Client: How does an antibody grip a helical surface where a charged arginine sits among a tryptophan, leucines and alanines? The site is on the saposin B-type domain of rabbit pulmonary surfactant-associated protein B.

The target is: QDPECRLCMSVTTQARNISEQTRPQAVYHACLSSQLDKQECEQFVELHTPQLLSLLSRGWDARAICQALGACVATL

The starting antibody Fv is: VH: QVQLVQSGAEVKKPGASVKVSCKGSGYTFTSSSVHWVRQAPGQRLEWIGEIIPADGAGKYNQKFKGRVTLTVDISASTAYMELSSLRSEDTAVYYCAREDISIPGTFDIWGQGTLVTVSS VL: DVVMTQSPLSLPVTPGEPASISCRSSQSLLDFDGYSYLNWYLQKPGQSPQLLIYGASNRASGVPDRFSGSGSGTDFTLKISRVEAEDVGVYYCMQGLQLPFTFGQGTKVEIK

Consultant: It has to accommodate charge and greasy surface side by side. At the start, heavy Glu50 and Glu99 form salt bridges with target Arg58, while heavy Ile52 lies against target Trp60. Numbering runs sequentially along each chain, not by an antibody scheme. All structures and binding outcomes here are predictions from a modelled interface, not measurements.

Client: The starting antibody is our first template. What does light L99E + F101W do?

Consultant: Light Leu99 and Phe101, in CDR-L3, both rest against target Arg58. Replacing them is predicted to be harmful, and no reliable pose emerges. An acid and a tryptophan can each suit arginine, but together they may fit this space poorly.

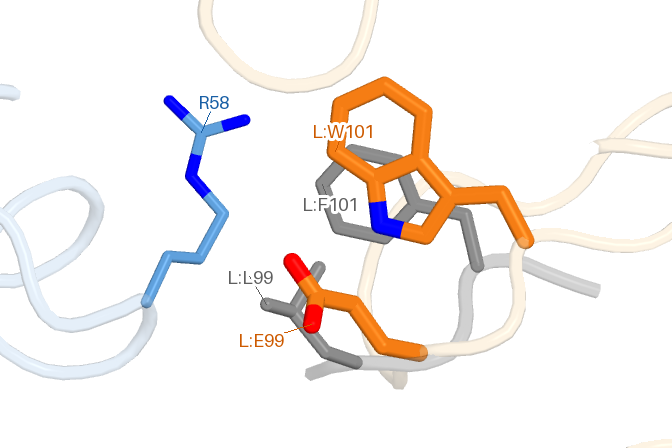
Light L99E + F101W beside target Arg58, with old side chains gray, new ones orange and target residues blue. The close-ups each come from a single predicted structure, whose polar contacts are dashed; the text counts only contacts that most of the models share.

Client: What about heavy I103G?

Consultant: Heavy Ile103, in CDR-H3, has no consistent contact with the target. The design is less likely to bind, by the model, and its placement is uncertain. Contacts don't explain this, though glycine may make the loop too flexible.

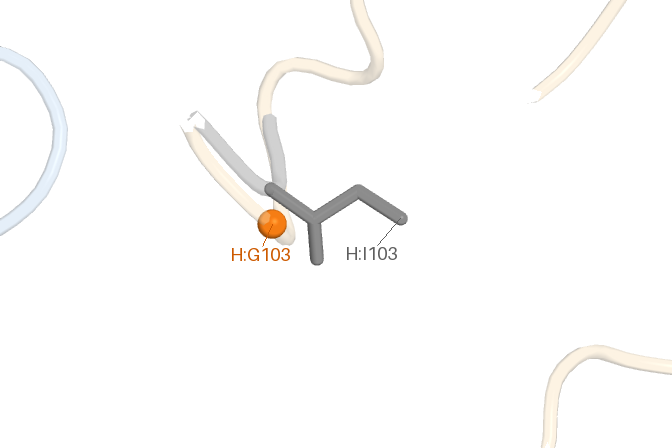
Heavy I103G, with no target residue near enough to draw.

Client: And heavy H35Q + heavy E50Y + light L97H?

Consultant: Heavy Glu50 pairs with target Arg58, which heavy His35 only grazes, and light Leu97 brushes target Ser57. The combination is predicted to be harmful. There is no dependable pose to inspect, but losing the acid beside the arginine is a plausible cause.

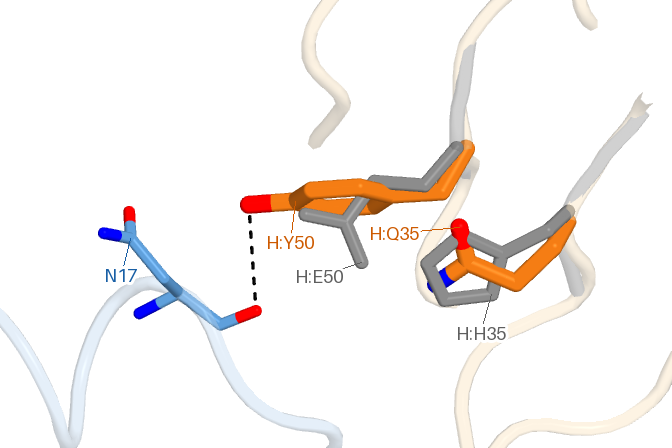
Heavy H35Q + E50Y near target Asn17, with the template laid onto the new pose.

Client: How does heavy K59E + heavy S102Q + light Y37V fare?

Consultant: Heavy Lys59 lies against target Gly59, heavy Ser102 has a backbone hydrogen bond with target Gln51, and light Tyr37 skims target Pro50 and Ser54. By the model, this design is less likely to bind, so the template stays. Its pose is unresolved, and the charge reversal can't be separated from the other mutations.

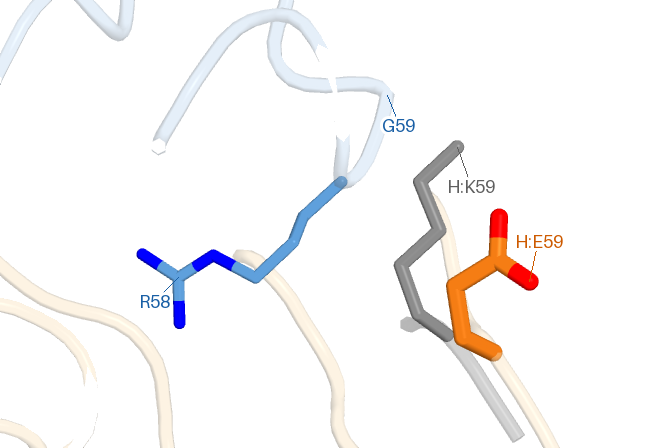
Heavy K59E with target Arg58 and Gly59.

Client: What happens with heavy I101L?

Consultant: Heavy Ile101, in CDR-H3, sits against target Leu55 and Ala68. The mutation is predicted to be very helpful, and this design becomes the template. Leucine keeps those partners, while heavy Ile52 gains target Ala64 and Ala68 and heavy Thr30 reaches target Ala74. Heavy Ser33 loses target Trp60, and heavy Ser102 loses its hydrogen bond. Moving the side chain's branch away from the backbone probably lets the neighboring loops settle better on the helices.

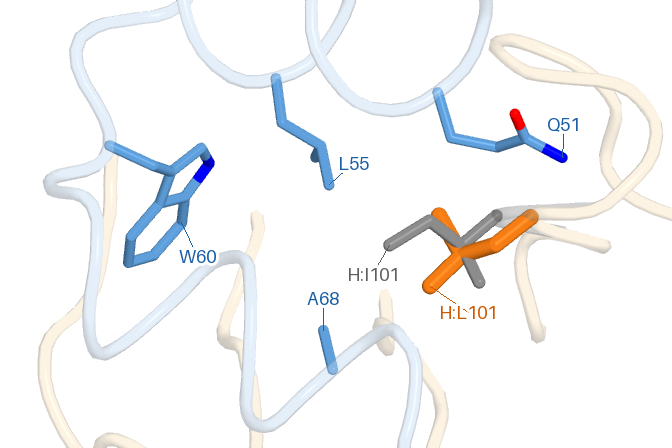
Heavy I101L among target Gln51, Leu55, Trp60 and Ala68.

Client: And heavy A54P on that template?

Consultant: Heavy Ala54, in CDR-H2, touches target Gln67 and Ala74. Proline is predicted to be harmless but no real gain, so it isn't kept. It meets the same residues. Elsewhere, heavy Ile74 picks up target Leu76, light Phe32 trades target Leu53 for Gln21, and heavy Ile52 loses target Ala64, shifts that may cancel out.

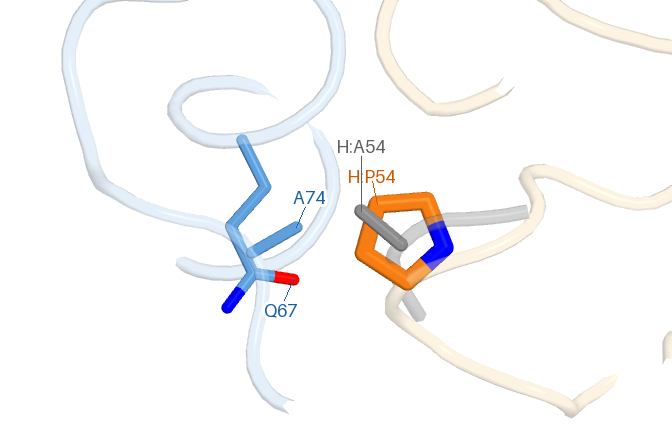
Heavy A54P beside target Gln67 and Ala74.

Client: What of heavy S31N + S102T?

Consultant: Both serines are peripheral: heavy Ser31 grazes target Gln67, Ala68 and Gly70, and heavy Ser102 now just brushes target Gln51. The design is slightly more likely to bind, by the model, and becomes the template. The new residues make the same faint contacts, and heavy Ile74 gains target Leu76. That may contribute, but neither mutation can be credited alone.

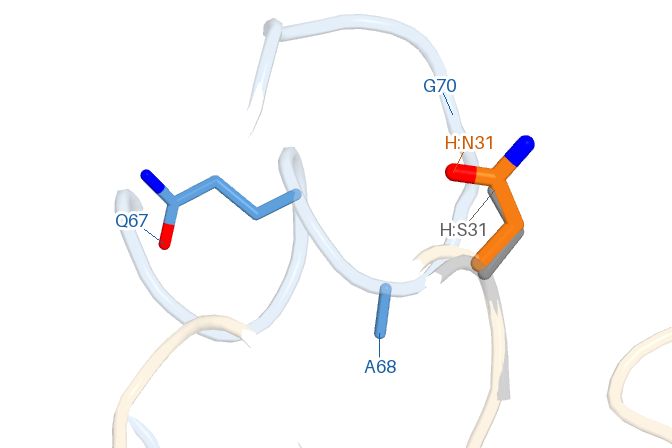
Heavy S31N with target Gln67, Ala68 and Gly70.

Client: What does heavy D100A do?

Consultant: Heavy Asp100, in CDR-H3, makes no lasting target contact. Its replacement is predicted to be very harmful, leaving no trustworthy pose. The contacts offer no explanation; perhaps the aspartate holds the loop in shape between heavy Glu99 and Leu101.

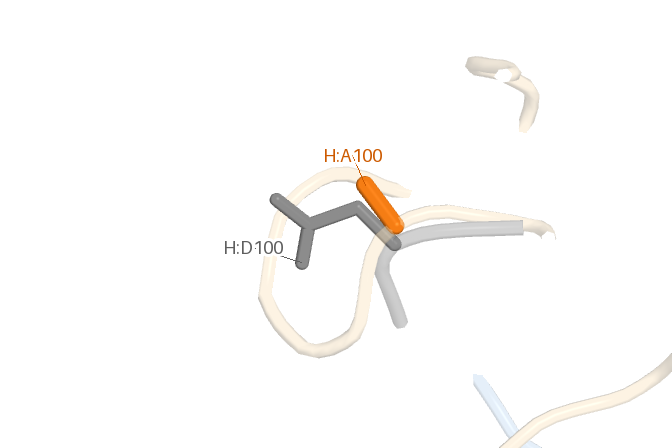
Heavy D100A, with the template laid onto the new pose and no target residue in drawing range.

Client: And heavy P53N + D100A?

Consultant: Like heavy Asp100, heavy Pro53 in CDR-H2 has no regular partner on the target. This design is far less likely to bind, by the model, and has no settled pose. Since heavy D100A does similar damage alone, this says little about the asparagine.

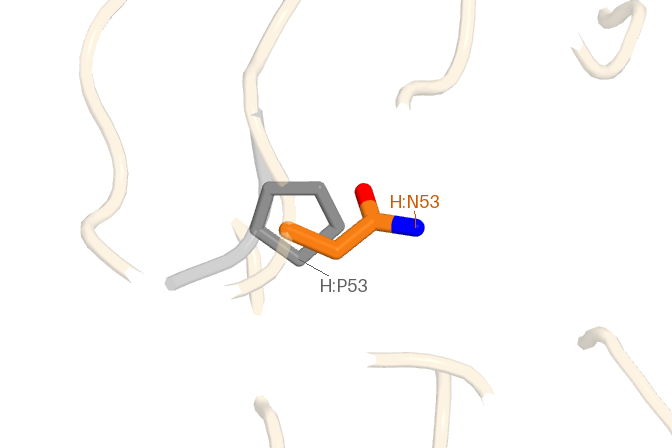
Heavy P53N, with the template overlaid on the new pose and no target residue close enough to show.

Client: How about heavy E50V + heavy I52Y + light F101Y?

Consultant: In this template, heavy Glu50 pairs with target Arg58 and also hydrogen-bonds to and lies against target Trp60. Heavy Ile52 covers target Trp60, Ala64 and Ala68, and light Phe101 flanks the arginine. The set is predicted to be very harmful, with no clear docking. Valine cannot replace the acid's polar bonds, and the tyrosines may crowd the site.

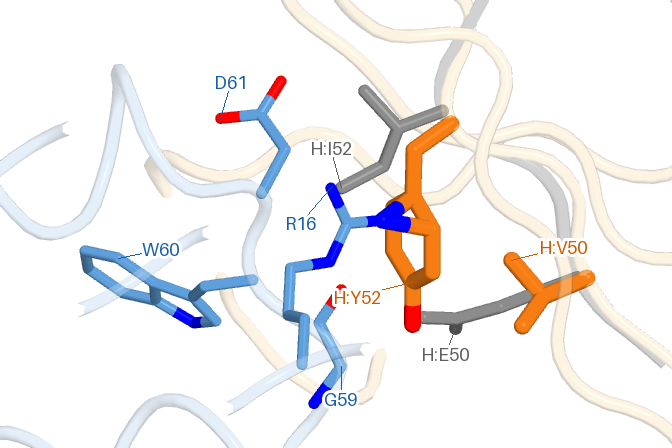
Heavy E50V + I52Y with target Arg16, Gly59, Trp60 and Asp61, the template laid onto the new pose.

Client: What about heavy A54H?

Consultant: The alanine still meets target Gln67 and Ala74. By the model, the design is about as likely to bind as the template, which stays. Histidine contacts target Trp60 and Ala64 instead. Heavy Asp55 leaves the like-charged target Asp61 but also loses target Ala64, and heavy Ile74 loses target Leu76. Given the proline result too, this position seems tolerant.

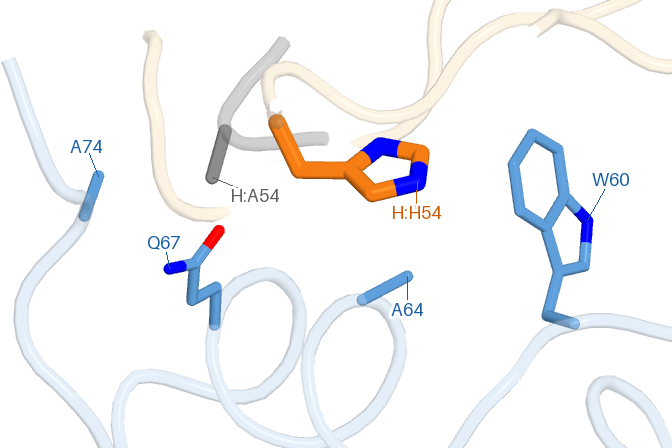
Heavy A54H among target Trp60, Ala64, Gln67 and Ala74.

Client: And heavy E50W + D55S + A57W?

Consultant: Heavy Glu50 holds target Arg58 and Trp60, heavy Asp55 touches target Ala64 near Asp61, and heavy Ala57 skims target Trp60. Together the mutations are predicted to be severely harmful. No convincing pose results. Lost charge pairing and the bulk of the tryptophans could outweigh any relief from removing heavy Asp55.

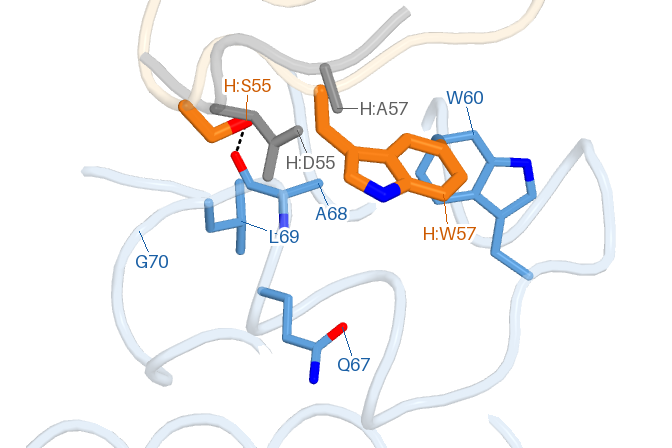
Heavy D55S + A57W near target Trp60, Gln67, Ala68, Leu69 and Gly70, the template overlaid on the new pose.

Client: What comes of heavy I52A + heavy E99Y + light F32Q?

Consultant: Heavy Ile52 covers the patch around target Trp60, heavy Glu99 pairs with target Arg58, and light Phe32 leans on target Pro24. The design is much less likely to bind, by the model, and can't be placed reliably. It gives up both an acid and hydrophobic surface, and either loss could matter.

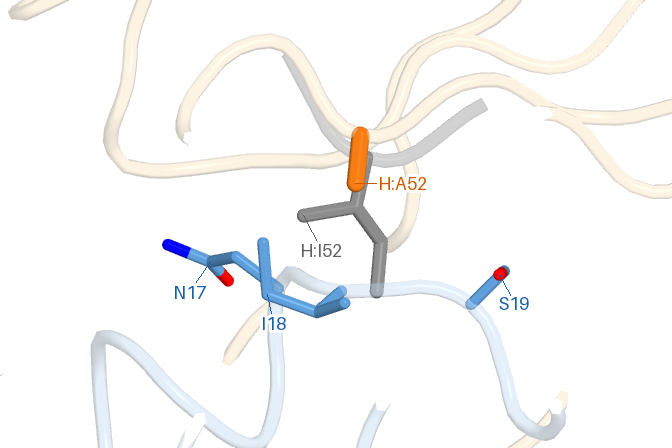
Heavy I52A near target Asn17, Ile18 and Ser19, the template laid onto the new pose.

Client: And heavy I52Y + light F101D?

Consultant: The isoleucine lies on target Trp60, Ala64 and Ala68, and the phenylalanine against target Arg58. This pair is predicted to be very harmful, and the pose is again uncertain. Tyrosine may be too large for the patch, and aspartate's charge may be no substitute for a ring alongside the arginine.

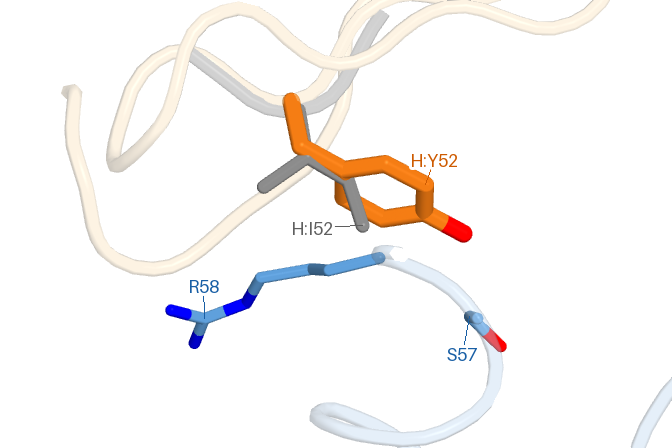
Heavy I52Y with target Ser57 and Arg58, the template overlaid on the new pose.

Client: What does heavy G105Y do?

Consultant: Heavy Gly105, in CDR-H3, just reaches target Arg58. By the model, tyrosine makes the antibody far less likely to bind, and no firm pose appears. There may be no room for a ring, or the loop may need glycine's backbone freedom.

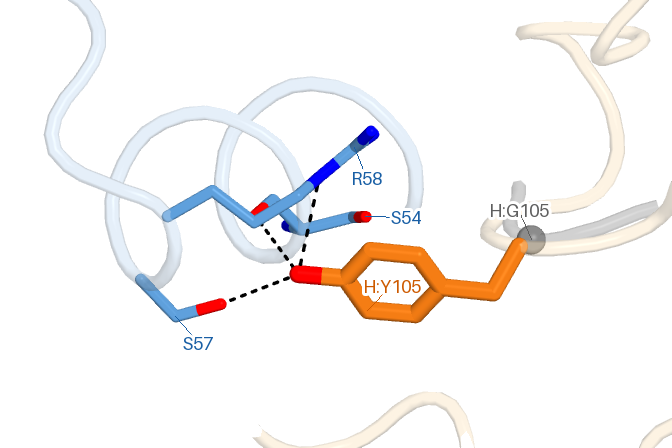
Heavy G105Y beside target Ser54, Ser57 and Arg58.

Client: How about heavy L101I + T102S?

Consultant: That restores the starting residues at both positions. In the template, heavy Leu101 nestles against target Leu55, Ala68 and Leu69 and has a backbone hydrogen bond to target Gln51, which heavy Thr102 grazes. The reversal is predicted to be harmful and isn't kept. Both restored residues make backbone hydrogen bonds to target Gln51, but isoleucine lacks the hydrophobic contacts, suggesting that leucine's fit matters more than the added bond.

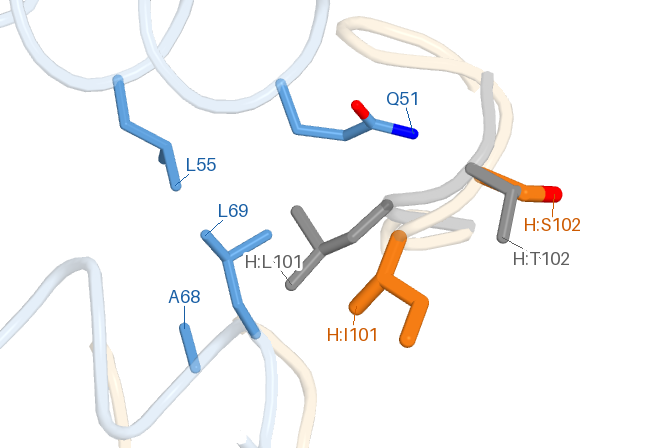
Heavy L101I + T102S with target Gln51, Leu55, Ala68 and Leu69.

Client: And heavy S33I + P53N + D55N?

Consultant: Heavy Ser33 and Pro53 have no stable target contacts, while heavy Asp55 touches target Ala64 near the negative Asp61. The combination is predicted to be helpful and becomes the template. Heavy Asn55 rests against target Gln67 and hydrogen-bonds to it, heavy Ile33 brushes target Leu55 and Arg58, and heavy Asn53 finds no steady partner.

Heavy Ala57 now lies on target Trp60, and light Leu97 gains a backbone hydrogen bond to target Ser57, although heavy Thr30 and Ala54 lose their packing. Swapping charge repulsion for a hydrogen bond is a plausible reason, but no design isolates it.

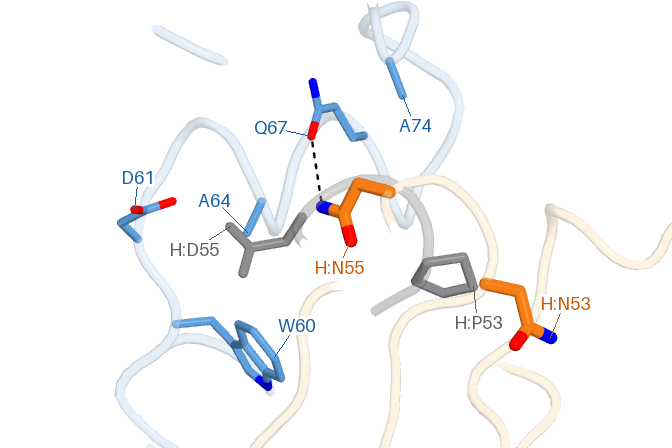
Heavy P53N + D55N with target Trp60, Asp61, Ala64, Gln67 and Ala74.

Client: Which design is best overall?

Consultant: That one, carrying heavy S31N + S33I + P53N + D55N + I101L + S102T and an unchanged light chain. It is far more likely to bind than the start, by the model, and its interface is confidently predicted.

Its sequence is: VH: QVQLVQSGAEVKKPGASVKVSCKGSGYTFTNSIVHWVRQAPGQRLEWIGEIINANGAGKYNQKFKGRVTLTVDISASTAYMELSSLRSEDTAVYYCAREDLTIPGTFDIWGQGTLVTVSS VL: DVVMTQSPLSLPVTPGEPASISCRSSQSLLDFDGYSYLNWYLQKPGQSPQLLIYGASNRASGVPDRFSGSGSGTDFTLKISRVEAEDVGVYYCMQGLQLPFTFGQGTKVEIK

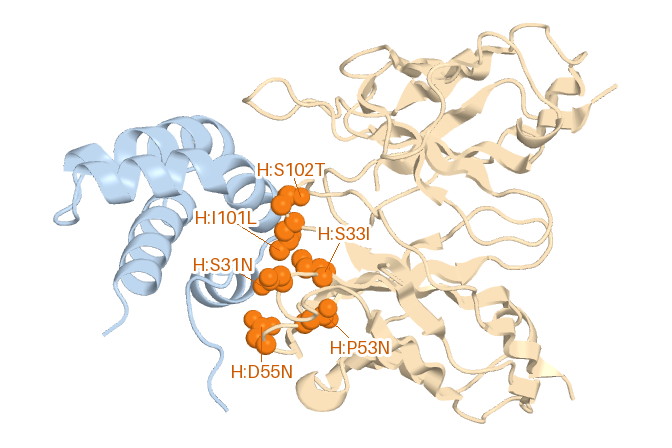
The whole final complex, with the target pale blue, the antibody pale orange and side chains that differ from the start as orange spheres.

Client: So what does this target want from a binder?

Consultant: The predictions favor acids at heavy 50 and 99 for target Arg58, flanked by light Leu99 and Phe101. They favor aliphatic side chains on the greasy surface: heavy Ile52 over target Trp60, Ala64 and Ala68, and, most clearly, leucine rather than isoleucine at heavy 101 against target Leu55 and Ala68. Around these, heavy Lys59, heavy Pro104 and light Phe32 add contact, and a neutral amide at heavy 55 appears to suit target Gln67 and the nearby Asp61.

Heavy 54 tolerates proline or histidine. The predictions argue against stripping the side chains of heavy Asp100 or Ile103, or putting a bulky ring at heavy Gly105, however little these touch the target. They also disfavor replacing heavy Ile52 or the arginine's partners, though that evidence comes only from combined mutations.